Scientist: A lysine sits among leucines and a phenylalanine in a helical patch on our target, a Leptospira protein of the polyketide cyclase/dehydrase and lipid transport family.

The target sequence is: MIETKVETLIHKPITEVFSYVRNMLNQTSYNKSIHSVEAINPEATEYKIKIDLGIFHLNEIYKIDEVKENKLIIASCTANGMKFTDRYEFIEDGNHCHLVISDKMELNGLFKLSEGLVKMNLKSQMNENLQSLKKNIESISL

The starting antibody Fv is: VH: DVQLQESGPSLVKPSQTLSLTCSVTGDSVTSGDWSWIRKFPGNRLEYMGYVDDDGDSYYNPSLKSRISITRDTSKNQYYLDLNSVTTEDTATYYCANLRNQYWGQGTLVTVSA VL: DIVLTQSPATLSVTPGNSVSLSCRASQSVNQFLHWYQQKSHESPRLLIKYVSILESGIPSRFRGRGRGTRFRLSINSVETEDFGMYFCQQLGPNTATFGGGTKLEIK

This is the structural model for those sequences.
Amino acid sequence: MIETKVETLIHKPITEVFSYVRNMLNQTSYNKSIHSVEAINPEATEYKIKIDLGIFHLNEIYKIDEVKENKLIIASCTANGMKFTDRYEFIEDGNHCHLVISDKMELNGLFKLSEGLVKMNLKSQMNENLQSLKKNIESISL
Amino acid sequence: DVQLQESGPSLVKPSQTLSLTCSVTGDSVTSGDWSWIRKFPGNRLEYMGYVDDDGDSYYNPSLKSRISITRDTSKNQYYLDLNSVTTEDTATYYCANLRNQYWGQGTLVTVSA
Amino acid sequence: DIVLTQSPATLSVTPGNSVSLSCRASQSVNQFLHWYQQKSHESPRLLIKYVSILESGIPSRFRGRGRGTRFRLSINSVETEDFGMYFCQQLGPNTATFGGGTKLEIK
Repeated sequence: MIETKVETLIHKPITEVFSYVRNMLNQTSYNKSIHSVEAINPEATEYKIKIDLGIFHLNEIYKIDEVKENKLIIASCTANGMKFTDRYEFIEDGNHCHLVISDKMELNGLFKLSEGLVKMNLKSQMNENLQSLKKNIESISL
Repeated sequence: DVQLQESGPSLVKPSQTLSLTCSVTGDSVTSGDWSWIRKFPGNRLEYMGYVDDDGDSYYNPSLKSRISITRDTSKNQYYLDLNSVTTEDTATYYCANLRNQYWGQGTLVTVSA
Repeated sequence: DIVLTQSPATLSVTPGNSVSLSCRASQSVNQFLHWYQQKSHESPRLLIKYVSILESGIPSRFRGRGRGTRFRLSINSVETEDFGMYFCQQLGPNTATFGGGTKLEIK
């Protein structure tokens, strides 16, 4: 089990931060690991993603498992020998939003041998993605 | 300085169980994953399976009906049992830790009437 | 079940020349492809992990390339200590698979 947590303060109202993050099509604009994302159902709760996690190259379904408006998004992806769950937490901080992103990644079987290599880069990469997300949201003009 | 040493019989009769021991010194069998790999005459390698740090075992599907890999943490050993052997099971058997690349020297087991 | 096919089965080379060994997977193995060397009467030795990462202590004349289903091991300027068997290995979630091997021998 690899657990990673990153967080930042975004200088925009929580509703704008939540709306941007909830639209998973935006992932390609801030997440360097995601090469493509496509909603595959009308409710936009399932997405086909192509993602590069270093030694893992995935073409899988990213499912939004739970949404609490302006509070929480939980999403997951299951691939052969690996599963990850993302938790996006939105906390109001005056006129701004404290965004916490947590990832739990399970490597099964012999893929556990790669755990150290995956863990070494994961937090740094997630923090870079979060800062790009922050920059994108804060750059939106009214 | 981690060392792995295979031990067991060099000759086993068909239909019997091949039983091997790997003795580990310099590291704990509760730390990491501990594998068995064999080399056939003609130089083909086969990954047989492993026991993980929780004591759970995982096997090559081609062997799953007759293979068992277990450990004894008090002796710092892990074991291979291969049931119902045939002459096709004649091979050099290696114990190994693939994460750290620790390998035993290998032990030749001949299956012959 | 993943099958790894290595070619050629035997490769004869004069020391000082360069060679390239092929490994093909029956389905994508992502970057979970490793290369091992085994000399007579020795245990297998990891050369390259995750397609292209050289294991510590392995000479830089060894190089791995490839992705998905097609992989190659190159040895630049073969030395006499390089003769022996070479195996690709795929690492899956439930098991690992070795290729059939390539014998590198002196010409």

Colleague: All the structures and effects here are computed, with each model judged at its interface, and nothing is measured. Numbering is sequential along each chain. H: and L: mark the heavy and light chains, and unprefixed residues belong to the target.

Scientist: Does L:F32L, in CDR-L1, reduce the binder's affinity?

Colleague: No, predicted affinity rises sharply. The phenylalanine lies against I55, F56 and F111, and leucine keeps F56 and F111. L:N30 shifts its packing from H57 to F56, while L:L91 loses L113. A smaller hydrophobic side chain may settle more easily beside the target's rings. This mutant becomes the incumbent, our best so far.

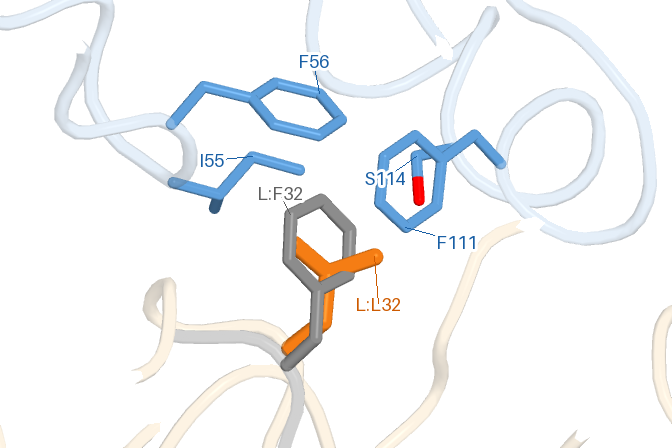
L:F32L near I55, F56, F111 and S114, with the old side chain gray, the new one orange and target residues blue. These views use one predicted model apiece and draw its polar contacts as dashes; the text counts only contacts that most of the models share.

Scientist: With L:L32Y, would the complex be more or less stable?

Colleague: Much less stable, the prediction says. Leucine's fit against F56 and F111 gives way to a complex that cannot be modelled with confidence. Restoring a ring and adding a hydroxyl may crowd this oily spot. Leucine stays.

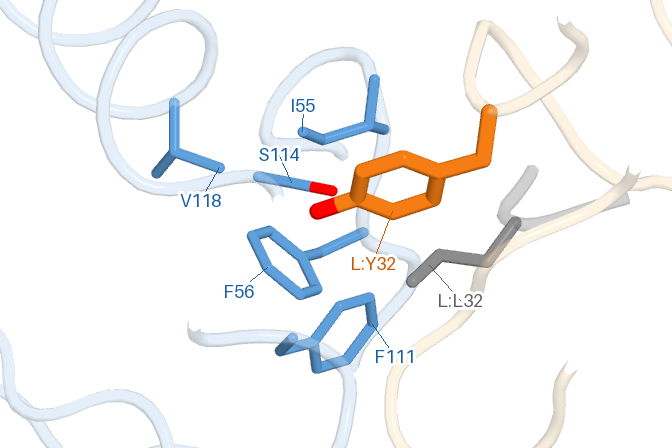
L:L32Y with I55, F56, F111, S114 and V118.

Scientist: What is the expected outcome of H:D33L/L:L91W against the incumbent?

Colleague: Likely improved. In CDR-H1, an aspartate that only grazes G109, L110 and L113 becomes a leucine resting on L113. In CDR-L3, tryptophan meets L113 where leucine meets L110. Nonpolar cover for L113 plausibly helps, though neither mutation can be credited alone. Both carry forward.

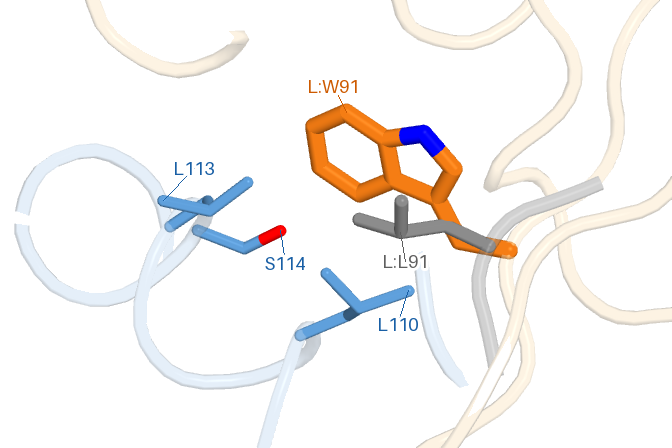
L:L91W with L110, L113 and S114.

Scientist: L:Y50E/L:P93Y: good idea or bad idea for binding?

Colleague: Bad idea; predicted binding drops steeply. L:Y50 in CDR-L2 lies against I55, S114 and L117 and hydrogen-bonds to S114. L:P93 in CDR-L3 nestles against N80, G81 and F111, with a backbone hydrogen bond to L110. The mutant has no reliable placement. A charge beside hydrophobic residues or the loss of proline's rigidity could be responsible.

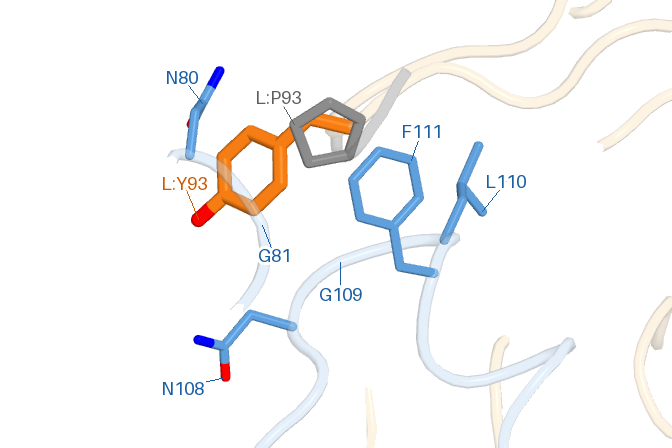
L:P93Y with N80, G81 and the N108 to F111 stretch.

Scientist: Is L:T95L better, worse or the same as the incumbent?

Colleague: Worse, as modelled. At this CDR-L3 position, threonine and leucine both just brush L110, so the contacts don't explain the decline. Threonine stays.

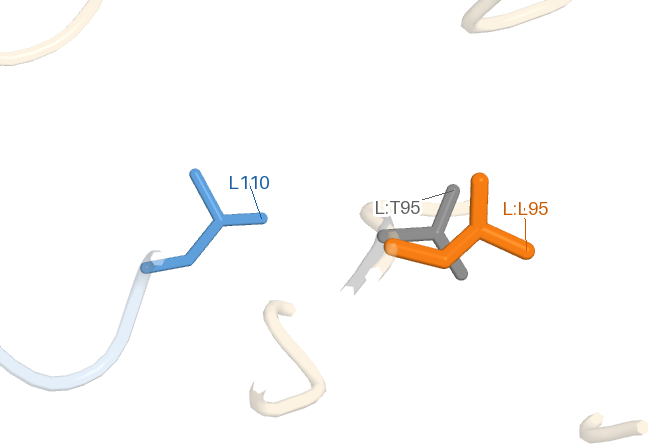
L:T95L beside L110.

Scientist: Does H:Y50T, in CDR-H2, reduce affinity?

Colleague: Yes, predicted affinity decreases. Tyrosine covers G109 and L110, while threonine reaches only L110, and L:Q31 loses H57. H:Y58 picks up G109, and H:D53 and H:D54 form salt bridges with K112, yet these gains don't appear to replace the broad ring. We keep the tyrosine.

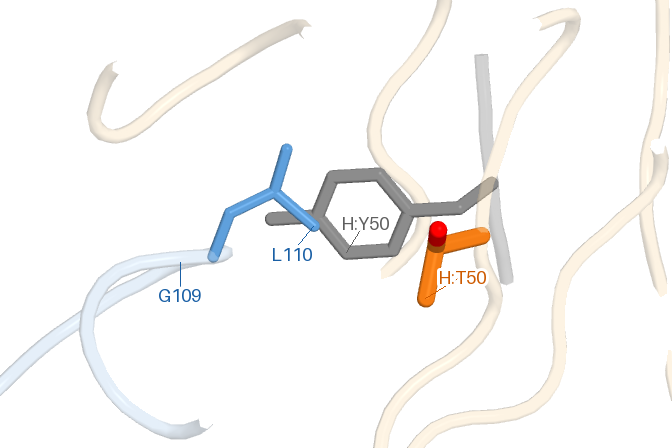
H:Y50T with G109 and L110.

Scientist: Would L:P93W/L:T95I leave the complex more or less stable?

Colleague: Less stable, by prediction. Tryptophan keeps proline's partners and the backbone bond to L110, and isoleucine, like threonine, hardly reaches L110. Elsewhere H:D53 pairs with K112, L:N30 gains H57 and L:L32 gains I55. The contacts offer no explanation, and the incumbent stands.

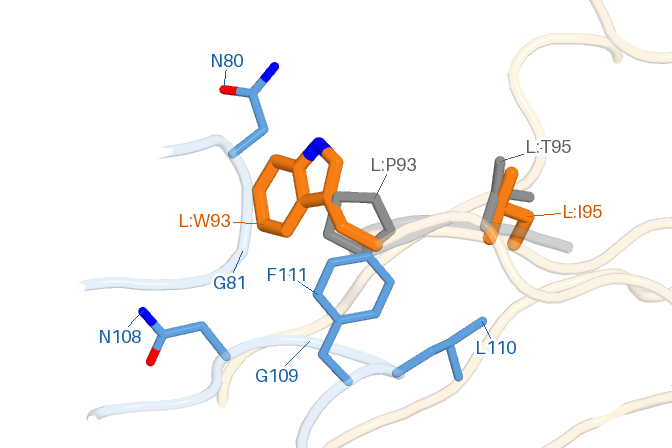
L:P93W/L:T95I with N80, G81 and the N108 to F111 stretch.

Scientist: What outcome is expected for L:N30V/L:Y50W?

Colleague: Likely much impaired. L:N30 in CDR-L1 leans on F56 and hydrogen-bonds to the backbone of H57, which valine's side chain cannot do. Tryptophan is bulkier than L:Y50 and lacks the hydroxyl suited to S114. Either change might matter, but the model finds no convincing arrangement, and neither is kept.

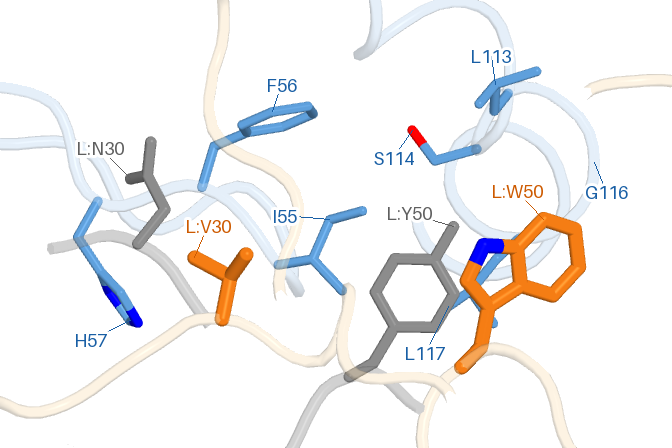
L:N30V/L:Y50W with I55, F56, H57, L113, S114 and L117.

Scientist: L:P93Q: good or bad for binding?

Colleague: Bad; computed binding drops. Proline's packing against N80, G81 and F111 disappears, as does its bond to L110. The glutamine residue makes a backbone hydrogen bond to N80 instead, and L:N30 gains H57. Since the tryptophan mutant keeps proline's contacts and still falls behind, proline may also help shape the loop. It stays.

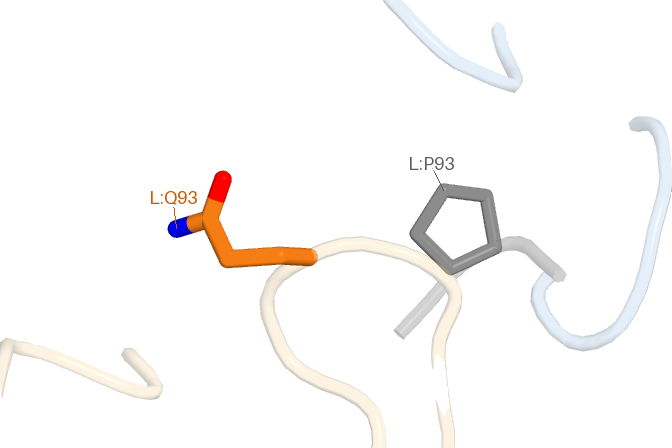
L:P93Q, with the old binder laid onto the new pose and no target residue close enough to draw.

Scientist: Is H:D52Y better, worse or the same?

Colleague: Far worse in the prediction. This CDR-H2 aspartate only skims K112 in the incumbent, whereas tyrosine lies against it and hydrogen-bonds to E115. H:L33 and H:D56 also engage K112, and H:Y50 bonds to the G109 backbone. Those gains don't account for the result. Perhaps a small acid suits the lysine's surroundings better than a bulky ring. The aspartate remains.

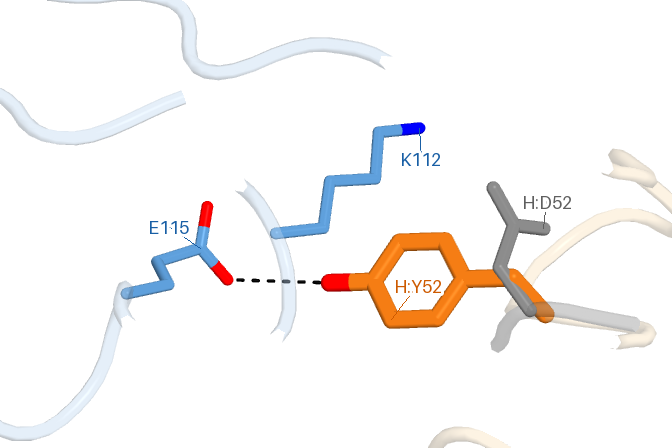
H:D52Y with K112 and E115, the old binder laid onto the new pose.

Scientist: Does H:L33R reduce affinity?

Colleague: Yes, expected affinity falls heavily. Leucine rests on L113, but with arginine the binder has no dependable position. A long, positive side chain probably fits poorly beside target leucines and near K112. We keep leucine.

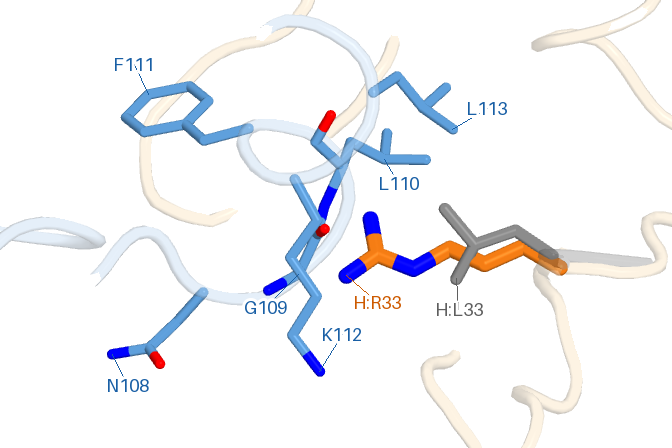
H:L33R laid onto the earlier design's pose, with the N108 to L113 stretch.

Scientist: With L:Q31S in CDR-L1, is the complex more or less stable?

Colleague: More stable, as computed. Serine retains glutamine's backbone hydrogen bond with I55 and its packing against I55 and H57. It adds a hydrogen bond to H57, and neighbouring L:L32 now reaches I55. The short polar side chain seems to let the loop fit more snugly. This is the new incumbent.

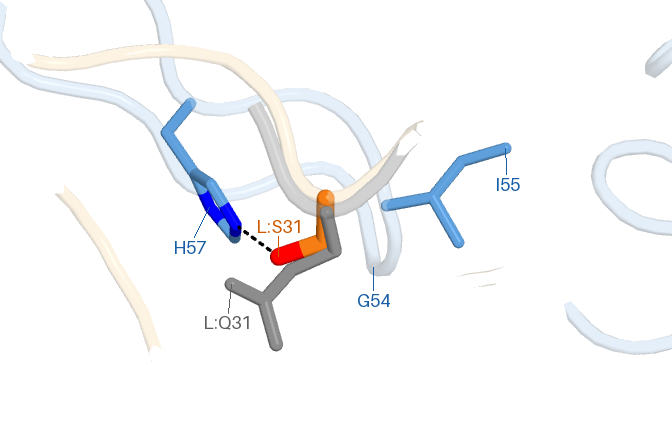
L:Q31S with G54, I55 and H57.

Scientist: What should we expect from L:N30G/L:T95P?

Colleague: Binding is likely to be badly impaired. Glycine removes the side chain that meets F56 and the H57 backbone, while proline constrains CDR-L3 where threonine scarcely touches L110. The modelled complex is too uncertain to read, and the two effects can't be separated. The incumbent holds.

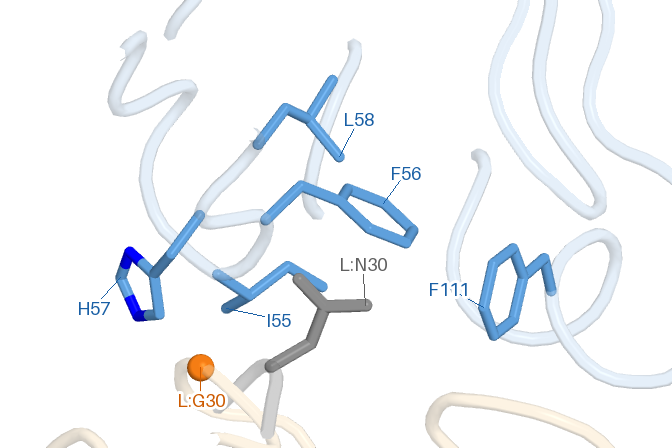
L:N30G laid onto the earlier design's pose, with I55, F56, H57, L58 and F111.

Scientist: L:S31P/L:L32F: good idea or bad idea?

Colleague: Bad idea; modelled binding falls a long way. Both positions keep their packing partners, but proline, lacking a backbone NH and a hydroxyl, loses serine's bonds to I55 and H57. L:N30 lets go of F56 and H57, and H:R99 of L113, despite heavy-chain gains at G109, L110 and K112. Disrupted CDR-L1 bonding is a plausible cause, and phenylalanine has already ranked below leucine here. Neither mutation is kept.

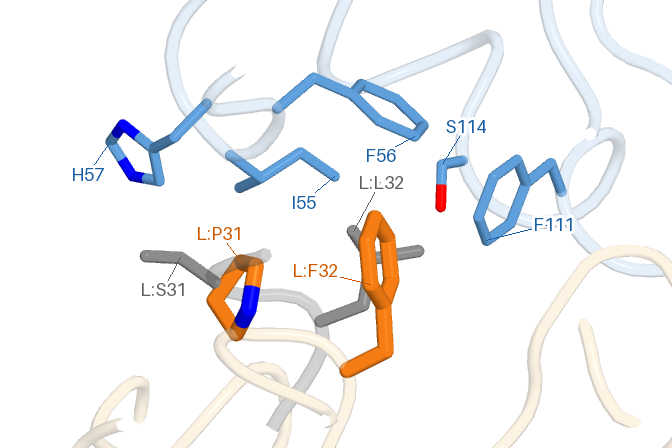
L:S31P/L:L32F with I55, F56, H57, F111 and S114.

Scientist: Is H:G32D/L:N94Y better, worse or the same as the incumbent?

Colleague: Better, the prediction says. Neither original residue has a lasting target contact. The aspartate in CDR-H1 just grazes L113, while the tyrosine in CDR-L3 lies against N108 and G109. H:L33 loses L113. Covering more of that target loop may explain the gain, but neither mutation appears alone. Both carry forward.

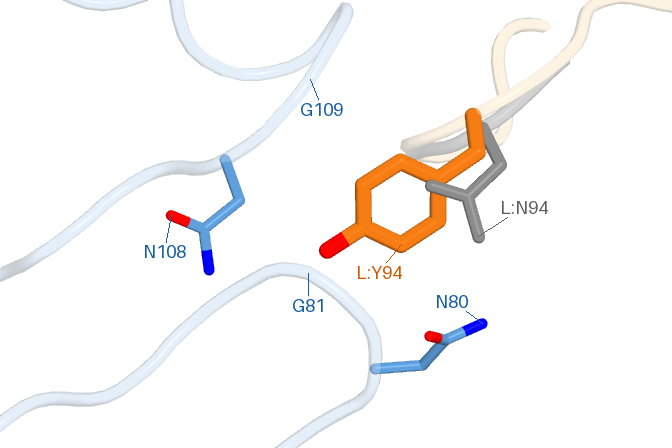
L:N94Y with N80, G81, N108 and G109.

Scientist: Which design is best overall?

Colleague: That last mutant, which carries H:G32D/H:D33L/L:Q31S/L:F32L/L:L91W/L:N94Y. Its predicted binding is far better than the start's, and its interface is modelled with confidence.

Its sequence is: VH: DVQLQESGPSLVKPSQTLSLTCSVTGDSVTSDLWSWIRKFPGNRLEYMGYVDDDGDSYYNPSLKSRISITRDTSKNQYYLDLNSVTTEDTATYYCANLRNQYWGQGTLVTVSA VL: DIVLTQSPATLSVTPGNSVSLSCRASQSVNSLLHWYQQKSHESPRLLIKYVSILESGIPSRFRGRGRGTRFRLSINSVETEDFGMYFCQQWGPYTATFGGGTKLEIK

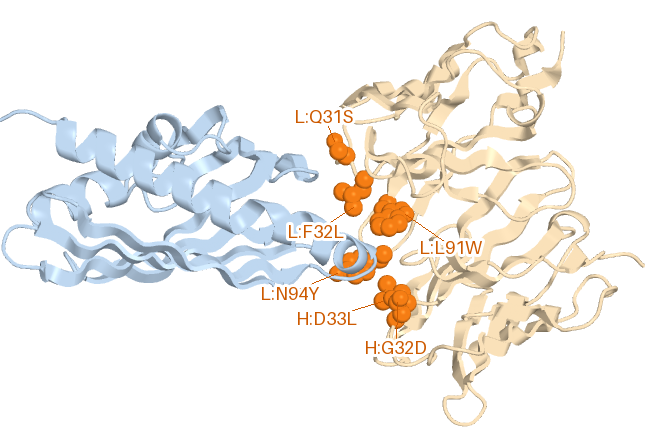
The final complex, with the target pale blue, the binder pale orange and side chains that differ from the start as orange spheres.

Scientist: So what does this target want from a binder?

Colleague: The predictions favor nonpolar cover for its hydrophobic residues. In the final model, H:L33 and H:Y50 meet L110, L:W91 spans L110 and L113, and H:R99 lies against L113. Compact L:L32 fits against I55, F56 and F111, while L:Y50 covers I55 and L117 and bonds to S114.

Around that core, they favor short polar side chains, L:N30 and L:S31, for hydrogen bonds along I55 to H57. In CDR-L3 they favor proline at L:93, against N80, G81 and F111, and designs with L:Y94 over N108 and G109. Salt bridges join H:D53 to K112 and framework residue L:R67 to the target's D52.

They argue against aromatic rings at L:32, arginine at H:33, tyrosine at H:52, threonine at H:50 and leucine at L:95. Every mutant that replaces L:N30, L:Y50 or L:P93 also falls behind, though of these only L:P93 is changed alone. Extra contacts, even salt bridges to K112, are not enough by themselves to improve predicted binding.